# Swapping residues in an antibody against a DHHA1 domain-containing protein

The target is a DHHA1 domain-containing protein from a Flavobacteriales bacterium.

Target sequence: MNYGLSVKGVRLAAFFMERPDRVKISMRSKGLLPVDRFLSAHFDGGGHANAAGGQSTAPLPEVVARFMELLPSFIAAHPE

Starting antibody Fv: VH: DVQLQESGPSLVKPSQTLSLTCSVTGDSITRGGWSWIRKFPGNRLEYMGYVNSAGKTYYNPSLKSRISITRDTSKNQYYLDLNSVTTEDTATYYCANRFKDYWGQGTLVTVSA VL: DIVLTQSPATLSVTPGNSVSLSCRASQSIGSFLHWYQQKSHESPRLLIKAASKLVSGIPSRFSGSGSGTDFTLSINSVETEDFGMYFCQQYLEPIITFGGGTKLEIK

A model of the two together, with the target as the first chain:
């Protein structure tokens, strides 16, 4: 099951894709928010500063909840 | 039940390479992130780096020229190589999971002539 | 590099009294801070995650507060089993850093 998220003012998008053994995350951003660092630090991920992937073995609701919990603090720590 | 166990020499001579193994049971090292952390005499902790599920490594900049973290997924083991050690590398070395609170018991490595 | 500065370096306390341990970050880290306890001859144990969230199984006398650059670990009514080292740890970035630690010892 796929799930998308867009956050105003930061110009980012996130997509969550359920797989049999994990949830995969894809993020894209514009500007200076380094989404690769967010995903590598928190979701076993990596990529480029504006286009990155991640993953988790937790169920989708838990992954989304943790993502939404962490993202505002990460944005606040990386002001433009 | 995830368990991590460090193994390797307890004594290494200066200028040599310190090589340690972390054996993981109860989880696959192809998932998550797998770290090396050390504690110096005097109780200072230093995060050395980790390898992620894709095999990509992230190293503490202070160690970048000397550190290598590798893995053997068929043995469910990951490794630390620290080159050109000095007595200042004497520490207890821990393997740990990057994303969950799983730690090995630690292994003391003394660097001495 | 994100530097965490813990104070005091050593804290002497009589069991039953309450204490607070300080951790300051060199830049804003939001709530991306963990607190660990490490007793002699043991591996570190996670006490508080995300600055203020008590880990399951940790006694309720432990609490955490703060965000941004200033963080506090509080221990209400210290027990003899609480003596040891306490470390803060930032996880904002892929490379973790630890504070220098506070040694909690019996007065």
């Amino acid at each position: 099951m796929n799930y998308g998220l867009s956050v105003k003012g930061v110009r980012l998008a996130a997509f969550f894709m359920e797989r049999p053994d994990r949830v995969k995350i894809s993020m894209r951003s514009k500007g200076l928010l380094p989404v690769d660092r967010f995903l590598s630090a928190h979701f076993d991920g990596g990529g480029h500063a504006n286009a990155a992937g991640g993953q988790s073995t937790a169920p989708l609701p838990e992954v989304v909840a943790r993502f939404m919990e962490l993202l505002p603090s990460f944005i606040a720590a990386h002001p433009e | 039940d995830v368990q991590l166990q460090e193994s390797g020499p307890s004594l290494v001579k200066p200028s040599q390479t310190l090589s340690l193994t972390c054996s993981v049971t109860g989880d696959s090292i192809t998932r998550g992130g797998w770290s090396w952390i050390r504690k110096f005499p005097g109780n200072r902790l230093e995060y050395m780096g980790y390898v992620n599920s894709a095999g990509k490594t992230y190293y503490n900049p202070s160690l970048k020229s000397r550190i290598s973290i590798t893995r053997d997924t068929s043995k469910n083991q990951y490794y630390l190589d620290l080159n050109s050690v000095t007595t200042e590398d004497t520490a207890t070395y821990y393997c740990a999971n990057r994303f969950k609170d799983y730690w090995g018991q630690g292994t003391l490595v003394t660097v001495s002539a | 590099d994100i530097v965490l500065t813990q104070s005091p370096a050593t804290l002497s306390v009589t069991p039953g009294n309450s204490v607070s341990l300080s951790c300051r970050a060199s830049q804003s880290i939001g709530s991306f801070l963990h607190w660990y306890q490490q007793k002699s001859h043991e591996s570190p144990r996670l006490l508080i995650k995300a600055a203020s969230k008590l880990v399951s199984g940790i006694p309720s006398r432990f609490s955490g507060s703060g965000s941004g650059t200033d963080f506090t670990l509080s221990i209400n009514s210290v027990e003899t089993e609480d003596f040891g080292m306490y470390f803060c740890q930032q996880y904002l970035e892929p490379i973790i850093t630890f504070g220098g630690g506070t040694k909690l010892e019996i007065k």

Every structure and change in binding here is a prediction, not a measurement.

## H:Arg31Tyr + H:Phe99Tyr

Problem: H:Arg31 rests against target Thr57, and H:Phe99 against His42 and Asp44. (H: and L: mark the antibody's heavy and light chains, each numbered sequentially; target residues have no prefix.) What does swapping both for tyrosine do to binding?

Solution: It enhances predicted binding, and this mutant becomes the best design so far. H:Tyr31 keeps Thr57 and adds a hydrogen bond to Asp21. H:Tyr99 keeps the ring's contacts, adds Ala41, and hydrogen-bonds to the backbone of Ser40 and Asp44. Either swap could explain the gain.

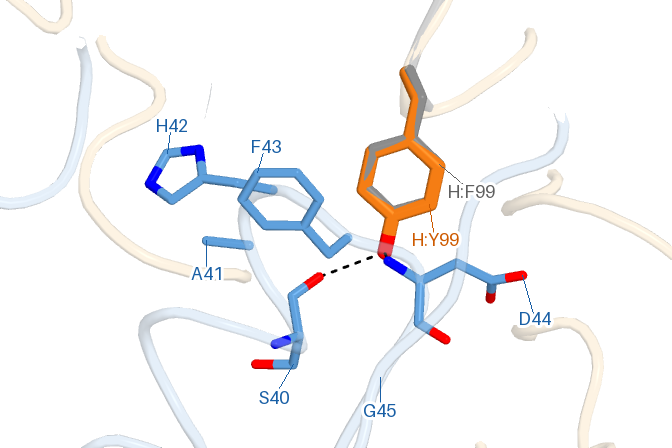
H:Phe99Tyr beside target Ser40 through Gly45, with the old side chain gray, the new one orange and target residues blue. Only one of the repeated predictions is pictured each time, with dashes for its possible hydrogen bonds; the text goes by what most predictions agree on, which may be fewer bonds.

## H:Tyr50Phe + L:Gln27Met + L:Phe32Ile

Problem: H:Tyr50 hydrogen-bonds to the Ser40 backbone, L:Gln27 has no lasting contact, and L:Phe32 lies against His42, Leu70, Ser73 and Phe74. Do these swaps weaken or strengthen the grip?

Solution: They strengthen the modelled grip, and all three carry forward. L:Met27 reaches Ala77, a suitably nonpolar partner. However, H:Phe50 only grazes Ser40, L:Ile32 keeps just Ser73, and H:Tyr31 lets go of Asp21, so the contacts do not readily explain the improvement.

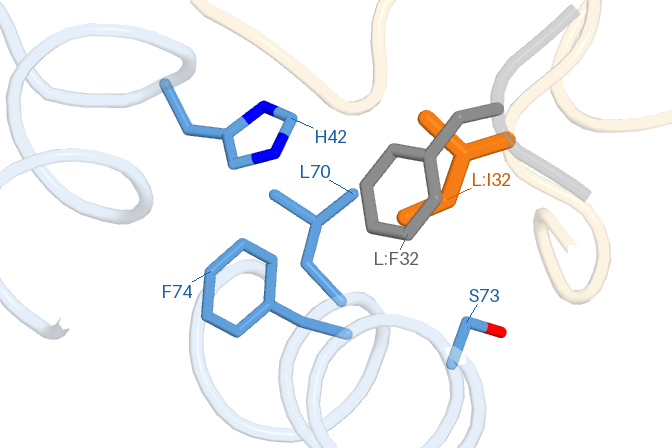
L:Phe32Ile with target His42, Leu70, Ser73 and Phe74.

## H:Arg98Asn

Problem: H:Arg98, in the heavy chain's third binding loop, leans on Ala41 and hydrogen-bonds to its backbone. Does the asparagine mutant retain, exceed or fall short of the binding of the best design so far?

Solution: It is predicted to fall far short and is dropped. H:Asn98 makes no stable contact, and H:Tyr58 loses its hydrogen bond to the Gly45 backbone. Asparagine can donate hydrogen bonds too, but is probably too short to reach Ala41.

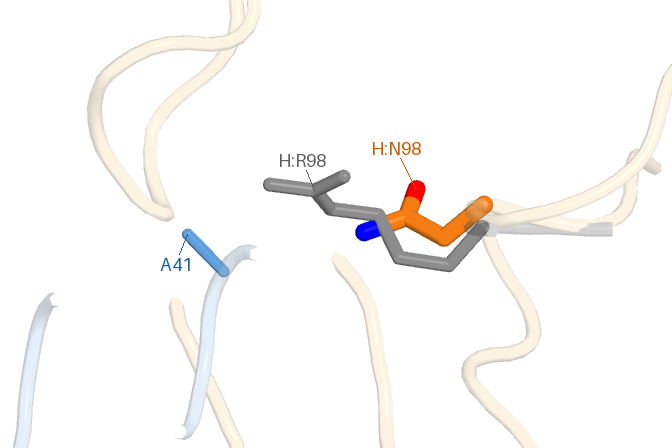
H:Arg98Asn with target Ala41.

## L:Ile29Leu + L:Ser31Met + L:Glu93Gly

Problem: L:Ile29 brushes Ser73, to which the L:Ser31 backbone hydrogen-bonds. L:Glu93 forms a salt bridge with Arg37 and a hydrogen bond with His78. Are these swaps expected to increase affinity?

Solution: No, essentially no change is expected, and they are not kept. L:Leu29 and L:Met31 skim Ser73, while L:Gly93 loses both polar links. H:Tyr58 shifts its hydrogen bond from Gly45 to Ser40, H:Asn52 meets Asp44, and the L:Leu92 backbone bonds to His42. Either these gains offset the losses, or the lost links contribute little.

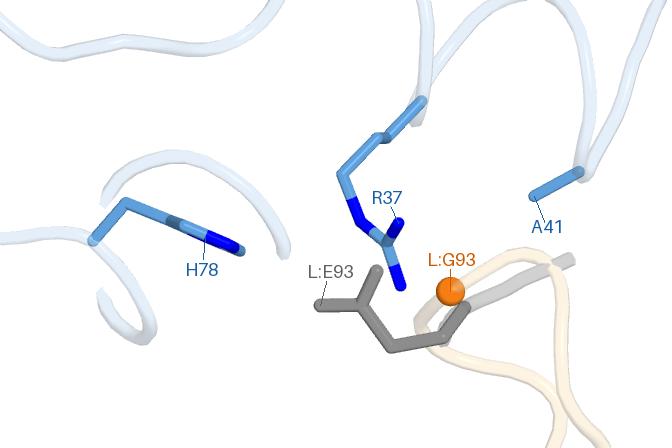
L:Glu93Gly with target Arg37, Ala41 and His78.

## H:Gly32Leu + L:Leu92Tyr

Problem: H:Gly32 hydrogen-bonds to Asp44 through its backbone, and L:Leu92 sits against Phe74 and Ala77. How does this mutant stack up against the best design so far?

Solution: It lands far behind in predicted binding and is set aside. Its position on the target is uncertain, so new contacts cannot be read. Both swaps add bulk, and either might crowd the interface.

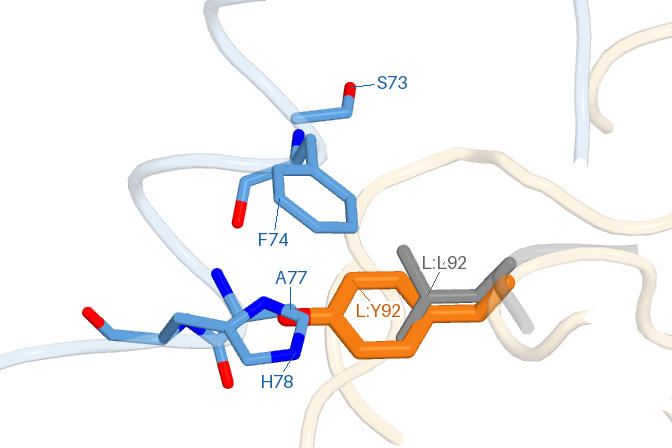
L:Leu92Tyr laid onto the earlier design's pose, with target Ser73, Phe74, Ala77 and His78.

## H:Ser53Asp + H:Tyr99Ile + L:Ser28Phe

Problem: H:Ser53 hydrogen-bonds to Asp44 and Gln55. H:Tyr99 bonds to the Ser40 backbone and covers Ala41, His42 and Asp44, while L:Ser28 grazes Ala77. How will these swaps affect complex formation?

Solution: Complex formation is predicted to be strongly disfavored, so none is kept. H:Asp53 retains Gln55 and gains a salt bridge with Arg22, but puts negative charge beside Asp44. H:Ile99 hardly reaches the target, while L:Phe28 settles on Ala76 and Ala77. Charge repulsion and the missing tyrosine plausibly outweigh the additions.

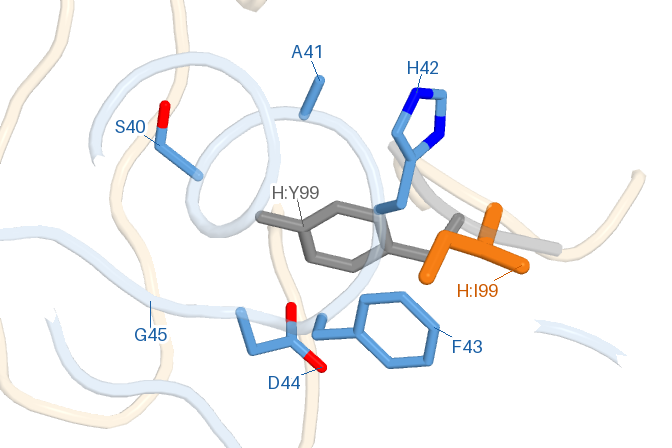
H:Tyr99Ile with target Ser40 through Gly45.

## H:Tyr31Glu + H:Arg98Ile

Problem: H:Tyr31 lightly touches Asp21 and Asp44, and H:Arg98 holds the Ala41 backbone. What do glutamate and isoleucine here do to binding?

Solution: They sharply impair predicted binding and are discarded. H:Glu31 forms a salt bridge with Arg22, but H:Ile98 finds no partner, and the hydrogen bonds from H:Gly32 and H:Tyr99 disappear. Losing the arginine is the likelier cause, since replacing it alone is also costly.

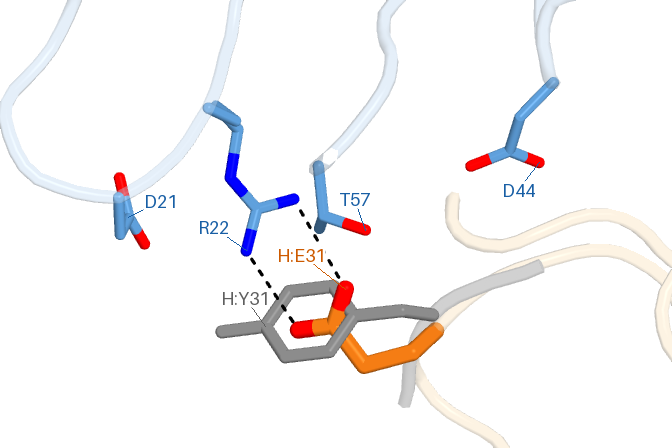
H:Tyr31Glu with target Asp21, Arg22, Asp44 and Thr57.

## H:Tyr31Phe + H:Gly32Asn

Problem: In the first heavy-chain loop, H:Tyr31 skims Asp21 and Asp44, and the H:Gly32 backbone bonds to Asp44. Does this pair of swaps tighten or loosen the grip?

Solution: It greatly loosens the modelled grip and is not adopted. H:Phe31 still brushes Asp44, but H:Asn32 loses the backbone bond, and H:Arg98 no longer packs against Ala41. Glycine may permit a close approach or loop shape that larger residues cannot, which would also fit the earlier leucine mutant.

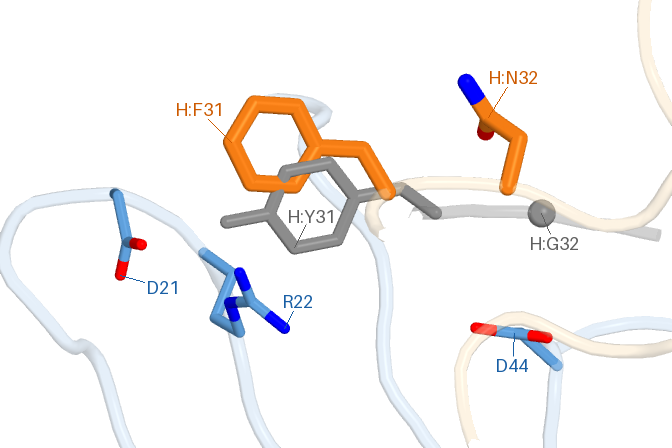
H:Tyr31Phe + H:Gly32Asn with target Asp21, Arg22 and Asp44.

## H:Tyr99Glu + L:Pro94Thr

Problem: H:Tyr99 engages Ser40, Ala41, His42 and Asp44, while L:Pro94 rests on Arg37, Ser40 and Ala41. Does this mutant match, exceed or fall short of the best design so far?

Solution: Its computed binding falls short, so it is dropped. L:Thr94 hydrogen-bonds to Ser40, but H:Glu99 has no lasting contact, and the salt bridge from L:Glu93 to Arg37 breaks. A carboxylate is probably a poor substitute for a ring beside acidic Asp44.

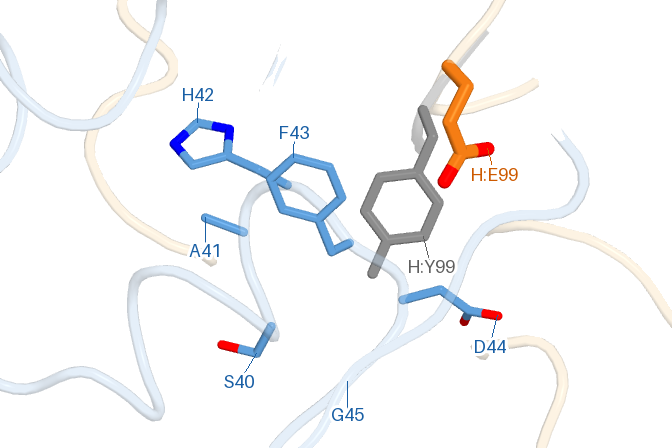
H:Tyr99Glu with target Ser40 through Gly45.

## H:Ser53Gly + L:Gly30Asp + L:Glu93Ile

Problem: H:Ser53 bonds to Asp44 and Gln55, L:Gly30 grazes Ser73, and L:Glu93 pairs with Arg37 and His78. Should we expect these swaps to raise affinity?

Solution: No, a large decrease is expected, and none carries forward. No reliable bound arrangement emerges. Since an earlier mutant tolerates losing L:Glu93, suspicion falls on the missing serine hydroxyl, though the new aspartate or isoleucine could also fit poorly.

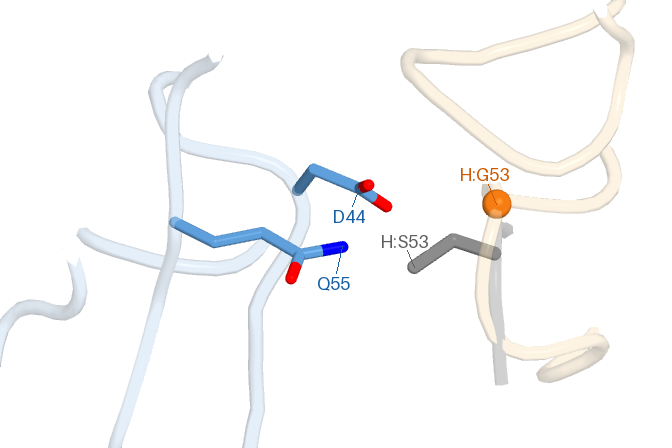
H:Ser53Gly laid onto the earlier design's pose, with target Asp44 and Gln55.

## H:Phe50Ser + H:Arg98Trp

Problem: H:Phe50 just reaches Ser40, and H:Arg98 bonds to the Ala41 backbone. How does this mutant compare with the best design so far?

Solution: It trails far behind in predicted binding and is set aside. The complex is too uncertain to assign contacts. Still, the result fits the other swaps of H:Arg98, suggesting that a bulky ring cannot replace a long, flexible, positively charged donor.

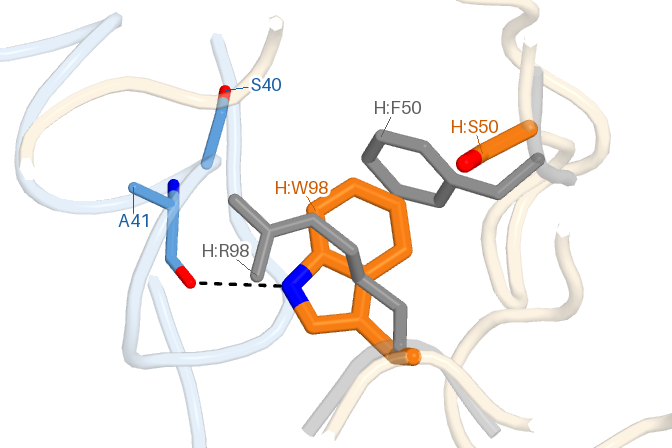
H:Phe50Ser + H:Arg98Trp with target Ser40 and Ala41.

## L:Ile95Leu

Problem: L:Ile95, in the third light-chain loop, has no persistent contact with the target. What will leucine do to complex formation?

Solution: Complex formation is predicted to be favored, making this the best design so far. L:Leu95 also stays off the target, but H:Phe50 now packs against Ser40, H:Asn52 against Asp44 and H:Ala54 against Gly45, while H:Tyr58 releases Ser40 and Gly45. Moving the side chain's branch point may help indirectly, by changing how the second heavy-chain loop sits.

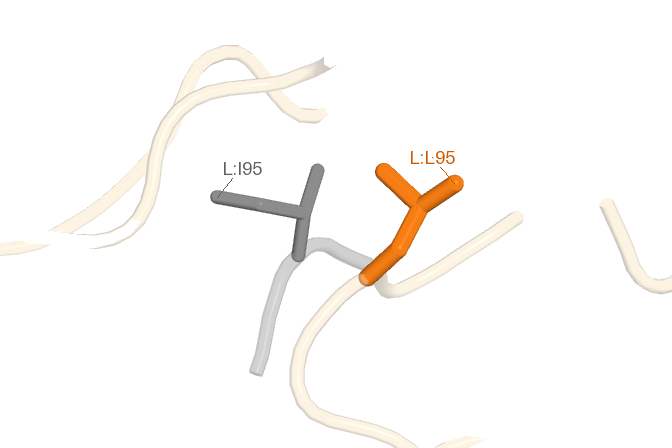
L:Ile95Leu, with no target residue near enough to draw.

## H:Ala54Ser + L:Ile32Phe + L:Pro94Thr

Problem: H:Ala54 touches Gly45, L:Ile32 now meets Leu70 and Ser73, and L:Pro94 lies against Arg37 and Ala41. What effect do these swaps have on binding?

Solution: They greatly impair computed binding and are discarded. L:Phe32 regains His42 and Phe74, and L:Thr94 trades Arg37 for Ser40. H:Ser54 leaves Gly45, and H:Phe50 and H:Asn52 lose their packing. Loosening that heavy-chain loop may cost more than the restored ring returns, but no single swap can be blamed.

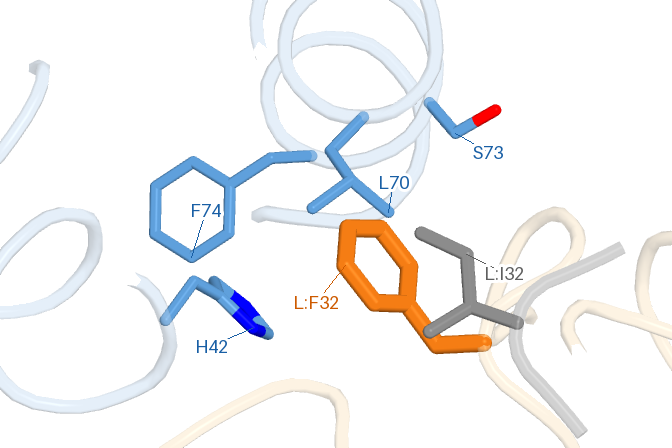
L:Ile32Phe with target His42, Leu70, Ser73 and Phe74.

## H:Ser53Tyr + L:Tyr91Phe + L:Leu92Ile

Problem: H:Ser53 bonds to Asp44 and Gln55, and L:Tyr91 brushes His42 and Leu70. L:Leu92 rests on Ser73 and Phe74, with its backbone bonded to His42. Do these swaps weaken or strengthen the grip?

Solution: They severely weaken the predicted grip and are not kept. With no dependable placement on the target, the reason is a guess: tyrosine may be too large for the serine's site, or isoleucine's branching may disturb the bond to His42.

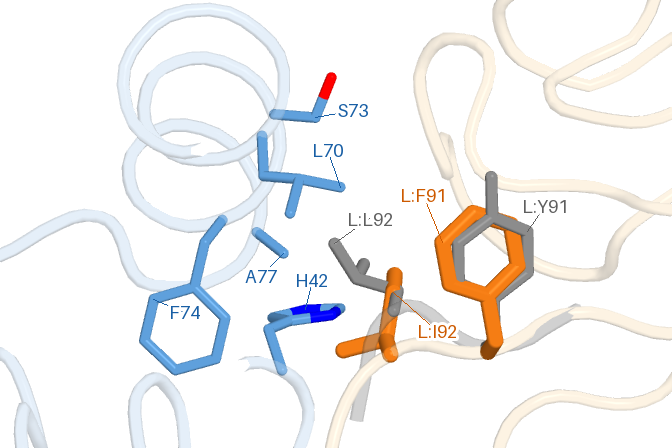
L:Tyr91Phe + L:Leu92Ile laid onto the earlier design's pose, with target His42, Leu70, Ser73, Phe74 and Ala77.

## H:Tyr99Phe

Problem: H:Tyr99 packs along Ser40, Ala41, His42 and Asp44, bonding to the backbone of Ser40 and Asp44. Does the phenylalanine mutant retain, exceed or fall short of the best design so far's binding?

Solution: It is predicted to fall short, so tyrosine stays. H:Phe99 touches only His42 and Asp44, without hydrogen bonds, and H:Tyr31, H:Phe50 and H:Asn52 lose packing contacts. This swap isolates the hydroxyl, which probably fastens the ring to the target's backbone.

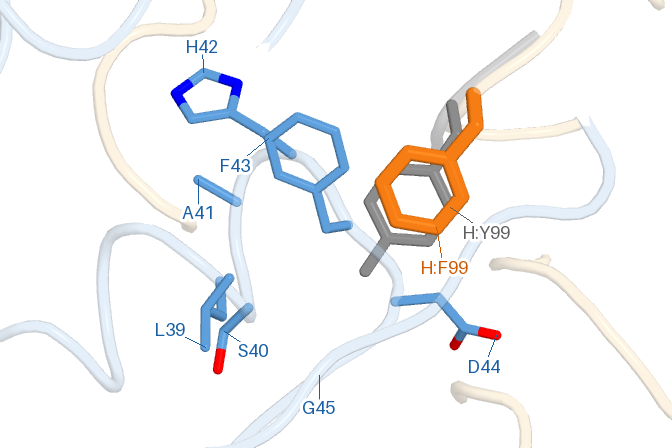
H:Tyr99Phe with target Leu39 through Gly45.

## H:Asn52Gln + L:Glu93Gln

Problem: H:Asn52 sits against Asp44 and bonds to the Gly45 backbone, while L:Glu93 pairs with Arg37 and His78. Is glutamine at both positions expected to increase affinity?

Solution: No, a decrease is expected, and the mutant is dropped. H:Gln52 keeps the Gly45 bond but leaves Asp44, its neighbors H:Phe50 and H:Ala54 lose their packing, and L:Gln93 makes only glancing contacts. Because the mutant containing L:Gly93 holds level, the lost salt bridge may matter less than the longer side chain of H:Gln52.

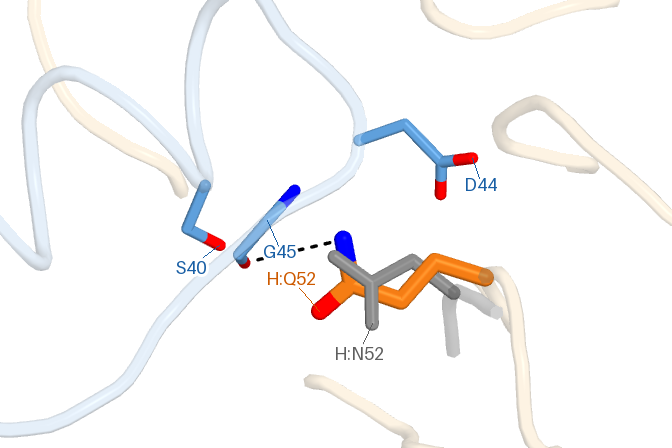
H:Asn52Gln with target Ser40, Asp44 and Gly45.

## The final design

The best design overall carries H:Arg31Tyr + H:Tyr50Phe + H:Phe99Tyr + L:Gln27Met + L:Phe32Ile + L:Ile95Leu. Its predicted binding is far better than the starting antibody's, and its interface is modelled with confidence.

Final sequence: VH: DVQLQESGPSLVKPSQTLSLTCSVTGDSITYGGWSWIRKFPGNRLEYMGFVNSAGKTYYNPSLKSRISITRDTSKNQYYLDLNSVTTEDTATYYCANRYKDYWGQGTLVTVSA VL: DIVLTQSPATLSVTPGNSVSLSCRASMSIGSILHWYQQKSHESPRLLIKAASKLVSGIPSRFSGSGSGTDFTLSINSVETEDFGMYFCQQYLEPLITFGGGTKLEIK

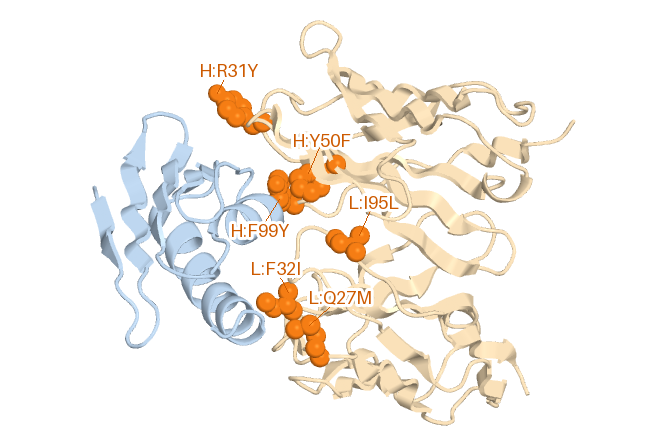
The final complex, with the target pale blue, the antibody pale orange and side chains that differ from the start as orange spheres.

## What this target wants

The predictions favor hydrogen bonds to the target's Ser40 to Gly45 stretch, especially its backbone. Single swaps support a long donor, H:Arg98, and a hydroxyl-bearing ring, H:Tyr99. They also favor L:Leu95 over isoleucine, apparently as indirect support. Around Asp44, the predictions prefer compact H:Gly32, H:Asn52, H:Ser53 and H:Ala54, though that evidence comes from combined swaps.

In the favored light chain, nonpolar L:Met27, L:Ile32 and L:Leu92 cover the helical patch from Leu70 to Ala77, and L:Pro94 rests on Arg37 and Ala41. L:Lys53 pairs with Glu69 and L:Glu93 with Arg37, but the first bridge is untested and the second appears replaceable in one setting.

The predictions argue against replacing H:Arg98 or H:Tyr99 and, less directly, against enlarging the small residues around Asp44 or placing negative charge beside it. In these mutants, a new salt bridge to Arg22 does not make up for disturbing that core.